The target is a β-propeller-like domain from a flowering-plant protein annotated as a translation initiation factor. The site is made largely of loops and strands, and offers nonpolar surface, acidic side chains and exposed backbone. The binder is a 124-residue nanobody, numbered sequentially along its chain rather than by an antibody convention.

Target sequence: MVTCSSLKPGNPSDHRVVLNIFDVRTEKVMRDFKGSADEFAIGGTGGVSGVSWPVFRWSGGKEDKYFARLGKNVISVYETETFSLIDKKSIKVESVMDFSWSPTDPILALFVPELGGGNQPARVSLVQIPGKEELRQKNLFSVGDCEMYWQSNGDYLAVKVDRYTKTKKNTHWIRAFPHKGEGHPY

Starting nanobody: QVKLEESGGGSVQTGGSLRLTCAASGRTSSVRAMGWFRQAPGKEREFVSGIYLRLGITGYADSVKGRFTISRDNAKNTVDLQMNSLKPEDTAIYYCAASRARYGPYREEAYDYWGQGTQVTVSS

The predicted pose of the binder on its target:
Amino acid sequence: MVTCSSLKPGNPSDHRVVLNIFDVRTEKVMRDFKGSADEFAIGGTGGVSGVSWPVFRWSGGKEDKYFARLGKNVISVYETETFSLIDKKSIKVESVMDFSWSPTDPILALFVPELGGGNQPARVSLVQIPGKEELRQKNLFSVGDCEMYWQSNGDYLAVKVDRYTKTKKNTHWIRAFPHKGEGHPY
Amino acid sequence: QVKLEESGGGSVQTGGSLRLTCAASGRTSSVRAMGWFRQAPGKEREFVSGIYLRLGITGYADSVKGRFTISRDNAKNTVDLQMNSLKPEDTAIYYCAASRARYGPYREEAYDYWGQGTQVTVSS
Repeated sequence: MVTCSSLKPGNPSDHRVVLNIFDVRTEKVMRDFKGSADEFAIGGTGGVSGVSWPVFRWSGGKEDKYFARLGKNVISVYETETFSLIDKKSIKVESVMDFSWSPTDPILALFVPELGGGNQPARVSLVQIPGKEELRQKNLFSVGDCEMYWQSNGDYLAVKVDRYTKTKKNTHWIRAFPHKGEGHPY
Repeated sequence: QVKLEESGGGSVQTGGSLRLTCAASGRTSSVRAMGWFRQAPGKEREFVSGIYLRLGITGYADSVKGRFTISRDNAKNTVDLQMNSLKPEDTAIYYCAASRARYGPYREEAYDYWGQGTQVTVSS
């Protein structure tokens, strides 16, 4: 079981977030993580309404071999068996905003929005775990919102893209392929 | 539903500094990003800086990178633009904008709400 709590001392600079992983049968804390809201990629539009759940997800497959959490400009990937960070370091991904595990393979799909004031397009990248090599990347243009959906057998990643133009918002489905073959534009 | 009010504009000499503040009111819980745009006389409005409110991730136009800093105060529903080392070409009306989209602070089309603007004038 995973819990998230906020420690809000009187000094705003000391605001802390605690994420705990429990063994449900023994009620033992197996691992905790402490840090600022930014370190856990949580925050919002205002103090009362701005707190959301951290982006924390177990990998797919039969054993949930890994888990990952989103931080500011990083993805931290851990081995479930040891609760330890792979290679003792996080994956640096400037402005990463979301990720999603393949349901069948240890592959992360990462979403990065436009960078550099619009000079760099948004992208979805597939990253192999534990080696952390990038398998594929697909650029997305004029993206306002993006949601990622894996096919249950892990062969395809569907990307729902909300685009903004001067006259209207458009929704598109973009198919990206995993490491097993070349993607097909849909 | 969301009202934006800019403040802090004015006149300064080249090399000076100004701090703009944008205060959001109304249904601010739907706001996911905020940004600053500017429009100089005879030119199109251009992106200056933006911030994704959830993660505090910031972005800057190349022309202001290293000189301007955007920051947020989620408790006050404000976003500030600290403008340092100002140049005459920074003279413009500066607009605050807010977006309900999660991923679009660089695209003016993604912004749902706009302030009235505040004048910044940089003299030589």

All structures and binding outcomes described here are computed, not measured.

At the start, the nanobody's CDR2 lies against target Ala41, Lys72, Ser95, Met97 and Pro113. Its CDR3 spans target Phe111, the loop from Pro113 to Gly117, and the stretches from Gly144 to Glu147 and Tyr164 to Lys166. Each trial edits the baseline, meaning the best design so far.

## Trial 1: G104R

G104R, in CDR3, is predicted to diminish binding sharply. Binder Gly104 only grazes target Val143 and Gly144, and with arginine in its place the complex has no reliable modelled arrangement. No new contacts can be interpreted, but a long, charged side chain may simply not fit where the loop approaches the target. The starting design remains the baseline.

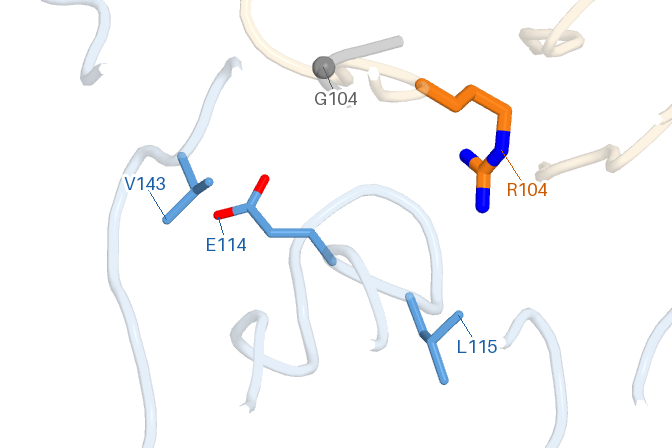
G104R laid onto the earlier design's pose, with the old side chain gray, the new one orange, and target Glu114, Leu115 and Val143 blue. These views use one predicted model apiece and draw its polar contacts as dashes; the discussion ignores those that don't recur across predictions.

## Trial 2: R32Y

R32Y, in CDR1, comes out ahead in the prediction. Binder Arg32 has no lasting contact with the target, whereas tyrosine brushes target Val48. A neutral aromatic ring may suit this nonpolar neighbor better than a flexible, charged chain, though so light a touch does not fully explain the gain. R32Y is carried forward into the new baseline.

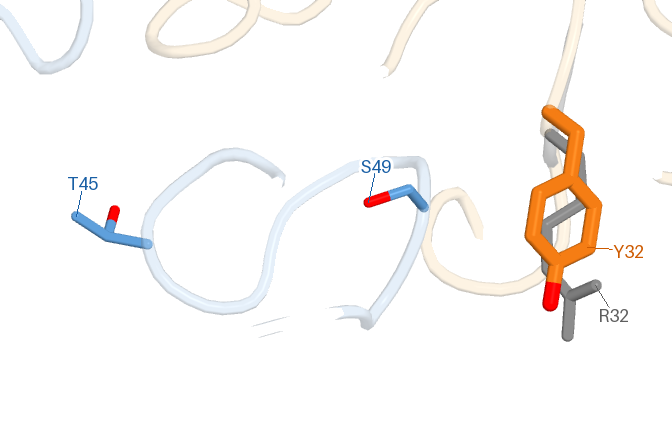
R32Y, with target Thr45 and Ser49.

## Trial 3: Y103H

The CDR3 edit Y103H is computed to be unfavorable. Binder Tyr103 rests against target Met97, Phe111, Asp145 and Cys146, and forms a backbone-to-backbone hydrogen bond with Gly144. Histidine gives these up to lie against target Tyr164 and hydrogen-bond with it. Binder Ala101 also loses target Gly144 and Tyr164, and binder Arg54 loses target Ala41. The smaller, more polar ring seems a poor match for the largely nonpolar patch that tyrosine covers.

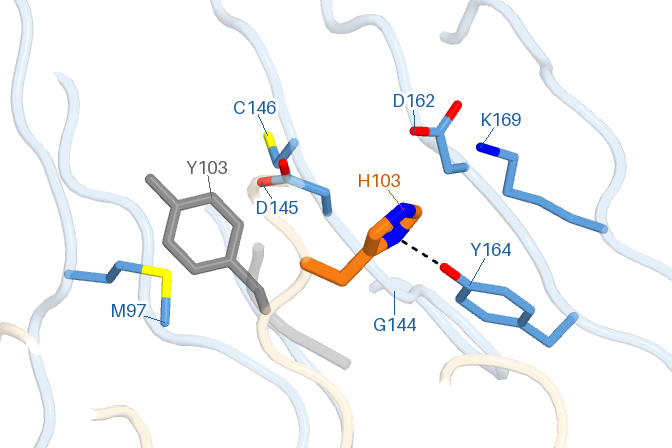
Y103H, with target residues including Met97, Gly144, Asp145, Cys146 and Tyr164.

## Trial 4: G104S

With G104S, the design falls behind in the prediction. Unlike the lightly touching glycine, serine hydrogen-bonds to target Glu114 and sits against Gly144, bonding to it backbone to backbone. Binder Glu109 gains contact with target Tyr164, while binder Ala101 loses Gly144. Added hydrogen bonds therefore do not guarantee a better design. Together with the arginine result, this suggests that the loop depends on glycine's small size or conformational freedom.

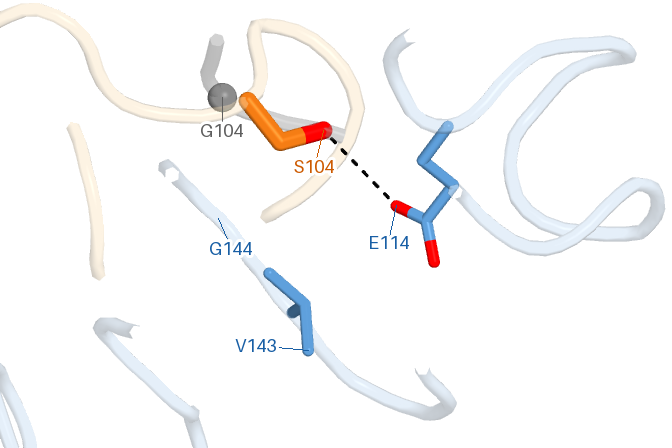
G104S, with target Glu114, Val143 and Gly144.

## Trial 5: G56N

G56N, in CDR2, is predicted to diminish binding. Binder Gly56 skims target Lys72, and asparagine makes only faint contact with Lys72 and Asp38. Binder Tyr52 gains a hydrogen bond to the backbone of target Glu114, but binder Arg54 leaves target Ala41, and the salt bridge from framework Arg72 to target Asp38 disappears. The added side chain may shift CDR2, costing more than it contributes.

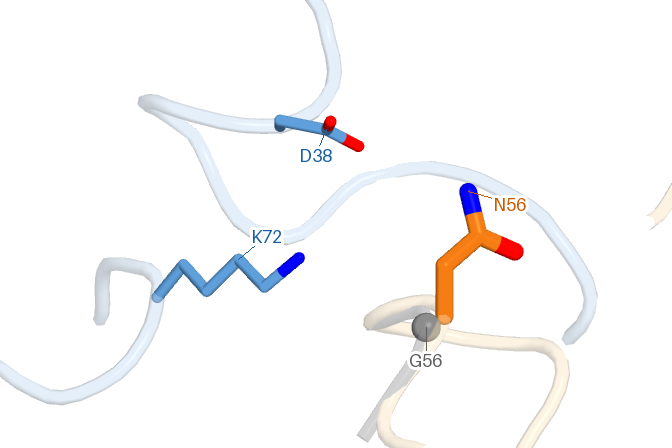
G56N, with target Asp38 and Lys72.

## Trial 6: Y103F

Removing a hydroxyl group through Y103F is computed to be unfavorable. Phenylalanine keeps tyrosine's contacts with target Met97, Phe111, Asp145 and Cys146, as well as the backbone hydrogen bond with Gly144, so the contacts do not explain the loss. With histidine also behind, the position appears to prefer both a six-membered ring and its polar tip.

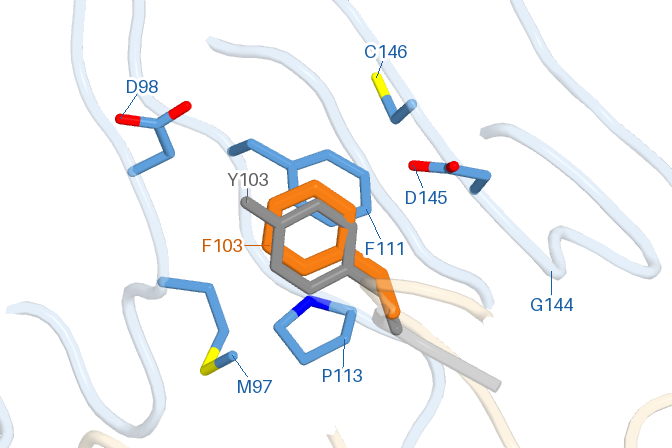
Y103F, with target residues including Met97, Asp98, Phe111, Asp145 and Cys146.

## Trial 7: Y32S

Y32S comes out behind the baseline in the prediction. Serine touches target Val48 lightly, just as binder Tyr32 does, so the contacts offer no clear cause. Reaching Val48 is evidently not enough. Tyrosine's ring may help support the neighboring binder loops in a way that a small hydroxyl side chain cannot.

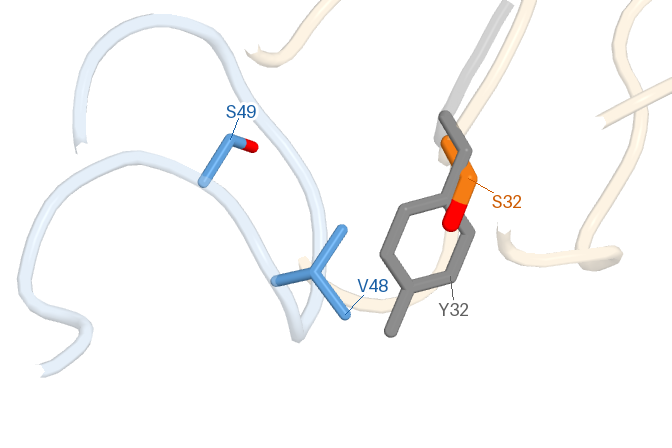
Y32S, with target Val48 and Ser49.

## Trial 8: R102L

In CDR3, R102L is computed to be strongly unfavorable. Binder Arg102 lies along target Asp145 and hydrogen-bonds to it through the backbone. Leucine preserves that bond but loses the packing. It also removes a positive charge beside target Asp145 and Glu147, both of which form salt bridges with Arg102 in the starting model. A branched hydrocarbon is probably ill suited to this acidic patch.

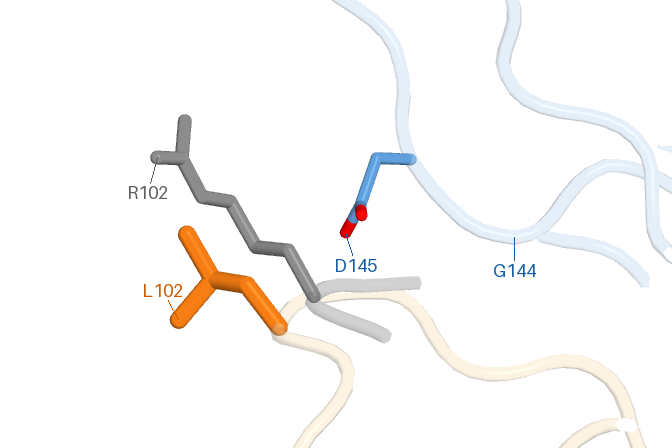
R102L, with target Gly144 and Asp145.

## Trial 9: R107P

Another CDR3 edit, R107P, is predicted to diminish binding. Binder Arg107 forms a salt bridge with target Glu114 and leans against Ser142. Proline does neither and merely brushes target Tyr164. The lost charge pair is a likely cause, although proline also restricts the backbone, and this trial cannot separate the two effects.

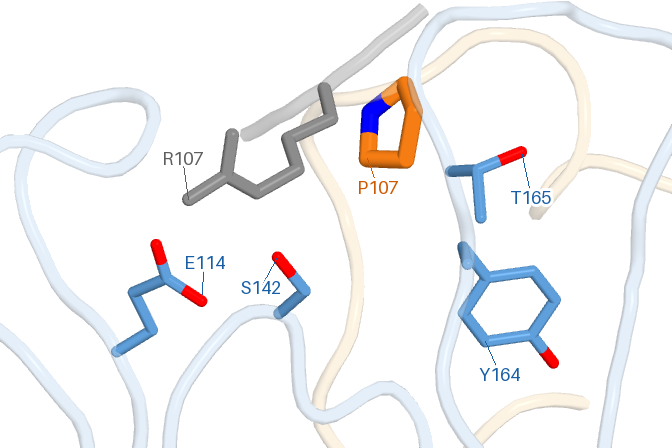
R107P, with target Glu114, Ser142, Tyr164 and Thr165.

## Trial 10: L53G

L53G, in CDR2, comes out far behind in the prediction. Binder Leu53 nestles against target Val48, a natural pairing of nonpolar side chains. With glycine, the nanobody cannot be placed on the target with confidence. Removing the side chain plausibly both eliminates that hydrophobic contact and loosens the loop.

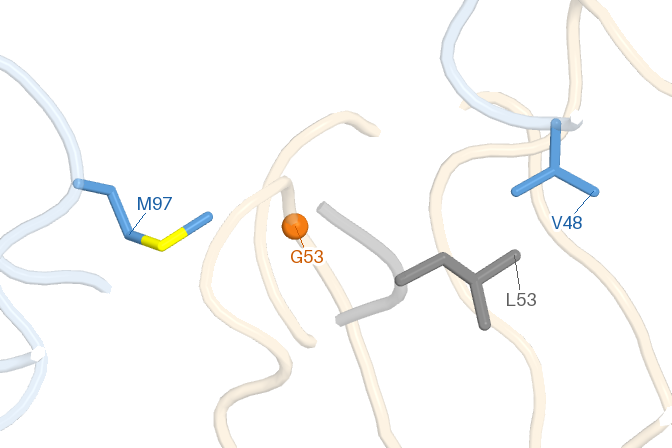
L53G laid onto the earlier design's pose, with target Val48 and Met97.

## Trial 11: Y32K

Y32K is computed to be unfavorable. The light touch of binder Tyr32 on target Val48 disappears, and lysine finds no stable target partner. This echoes the original arginine: neither long, positively charged side chain engages the target from this position, so the charge seems to offer little here.

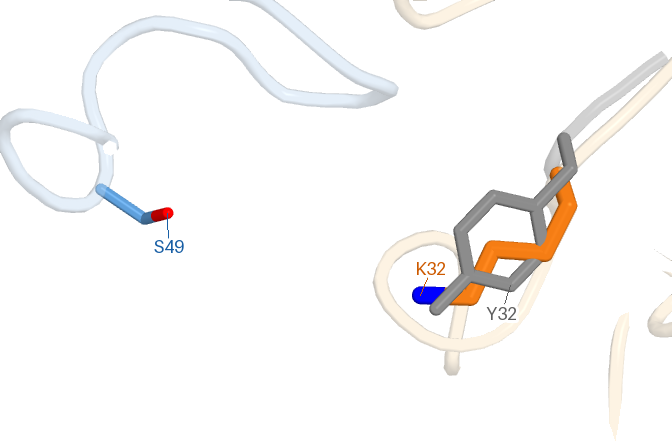
Y32K, with target Ser49.

## Trial 12: Y32I

Predicted binding is greatly diminished by Y32I. Isoleucine loses tyrosine's slight contact with target Val48, and changes extend into CDR3. Binder Tyr103 leaves target Met97 and Phe111 and meets Tyr164, while binder Ala101 loses target Gly144. Hydrophobicity alone is thus insufficient at position 32. Its shape may influence how CDR3 sits, with a β-branched side chain especially disruptive.

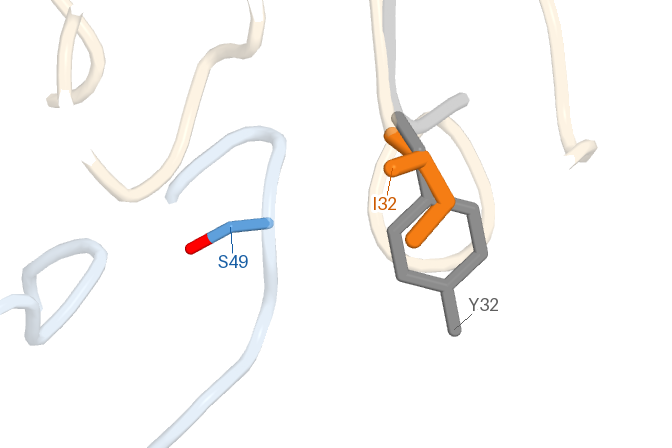
Y32I, with target Ser49.

## Trial 13: R102Y

R102Y leaves the design far behind in the prediction. Where binder Arg102 packs against target Asp145 and makes a backbone hydrogen bond to it, tyrosine yields no trustworthy model of the complex. Since leucine also fares badly, bulk alone seems unable to replace arginine's positive charge and flexible reach beside the target's acidic residues.

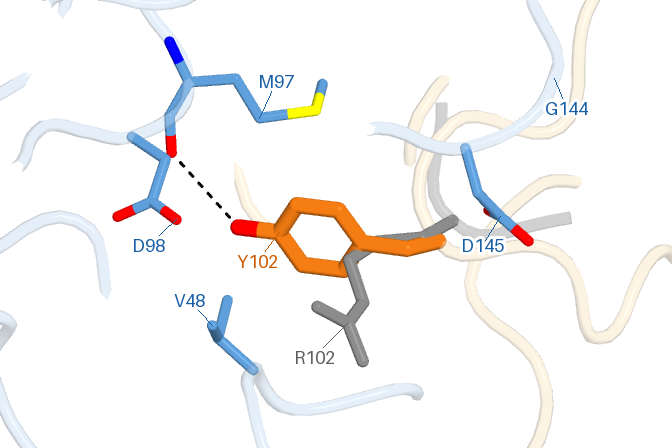
R102Y, with target Val48, Met97, Asp98, Gly144 and Asp145.

## Trial 14: I57Y

I57Y, in CDR2, is predicted to boost binding. In the baseline, binder Ile57 rests against target Ser95. Tyrosine spreads across target Lys72, Ser95, Val96 and Met97, and hydrogen-bonds to the backbone of Asn73 and Val96. Binder Leu55 loses target Met97 but gains a backbone hydrogen bond to Lys72. The benefit probably comes from pairing a broad ring with a hydroxyl able to satisfy exposed backbone. I57Y joins R32Y in the baseline.

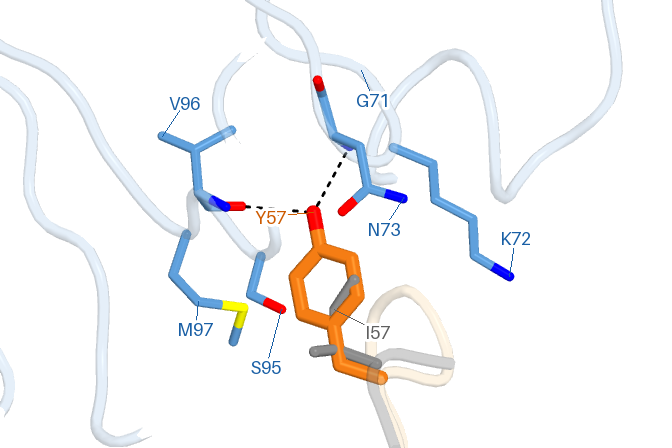
I57Y, with target Gly71, Lys72, Asn73, Ser95, Val96 and Met97.

## Trial 15: S30H

S30H, in CDR1, is computed to be roughly neutral. Neither serine nor histidine maintains contact with the target, consistent with a position outside the interface. Binder Tyr57 picks up a contact with target Asn73, without a clear benefit, and the edit is not kept.

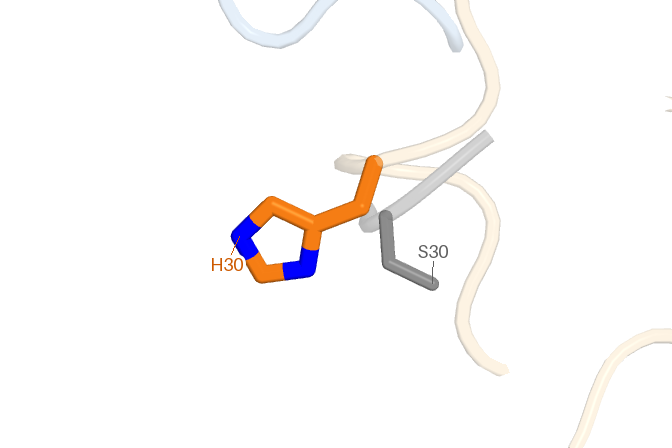
S30H, with no target residue close enough to be drawn.

## The resulting design

The best design overall is R32Y/I57Y. It comes out far ahead of the starting nanobody in the prediction, and its interface is modelled with moderate confidence.

Final nanobody: QVKLEESGGGSVQTGGSLRLTCAASGRTSSVYAMGWFRQAPGKEREFVSGIYLRLGYTGYADSVKGRFTISRDNAKNTVDLQMNSLKPEDTAIYYCAASRARYGPYREEAYDYWGQGTQVTVSS

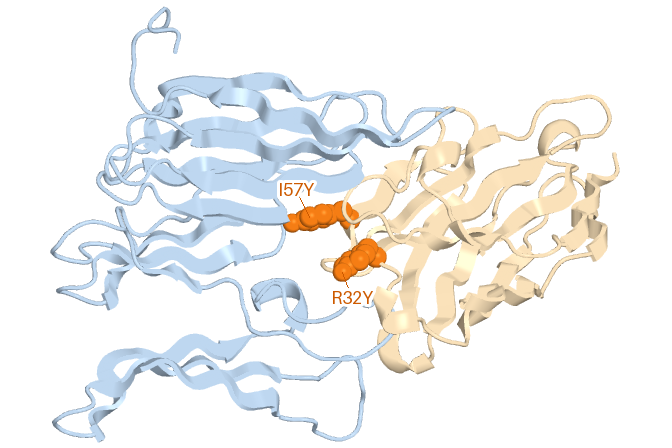
The final complex, with the target pale blue, the binder pale orange, and the side chains changed by R32Y/I57Y as orange spheres.

## What the target favors

The predictions favor a CDR3 that combines aromatic packing with positive charge. Binder Tyr103 covers the patch around target Met97, Phe111 and Cys146, outperforming histidine and phenylalanine. Binder Arg102 faces target Asp145 and Glu147, and binder Arg107 pairs with target Glu114. Position 104 does best as glycine.

In CDR2, the models favor tyrosine at 57 to reach the target backbone at Asn73 and Val96, glycine at 56, and nonpolar leucine at 53. In CDR1, tyrosine is the best residue tried at 32, perhaps through loop support, while serine and histidine serve about equally at 30. Binder Tyr52, Tyr106 and framework Arg72 also contribute modelled contacts, but their alternatives are untested.

The predictions argue against removing the charges at 102 and 107, adding side chains at 56 or 104, stripping the side chain from 53, or placing small, basic or β-branched residues at 32. They favor new contacts that leave the existing CDR3 packing and salt bridges intact.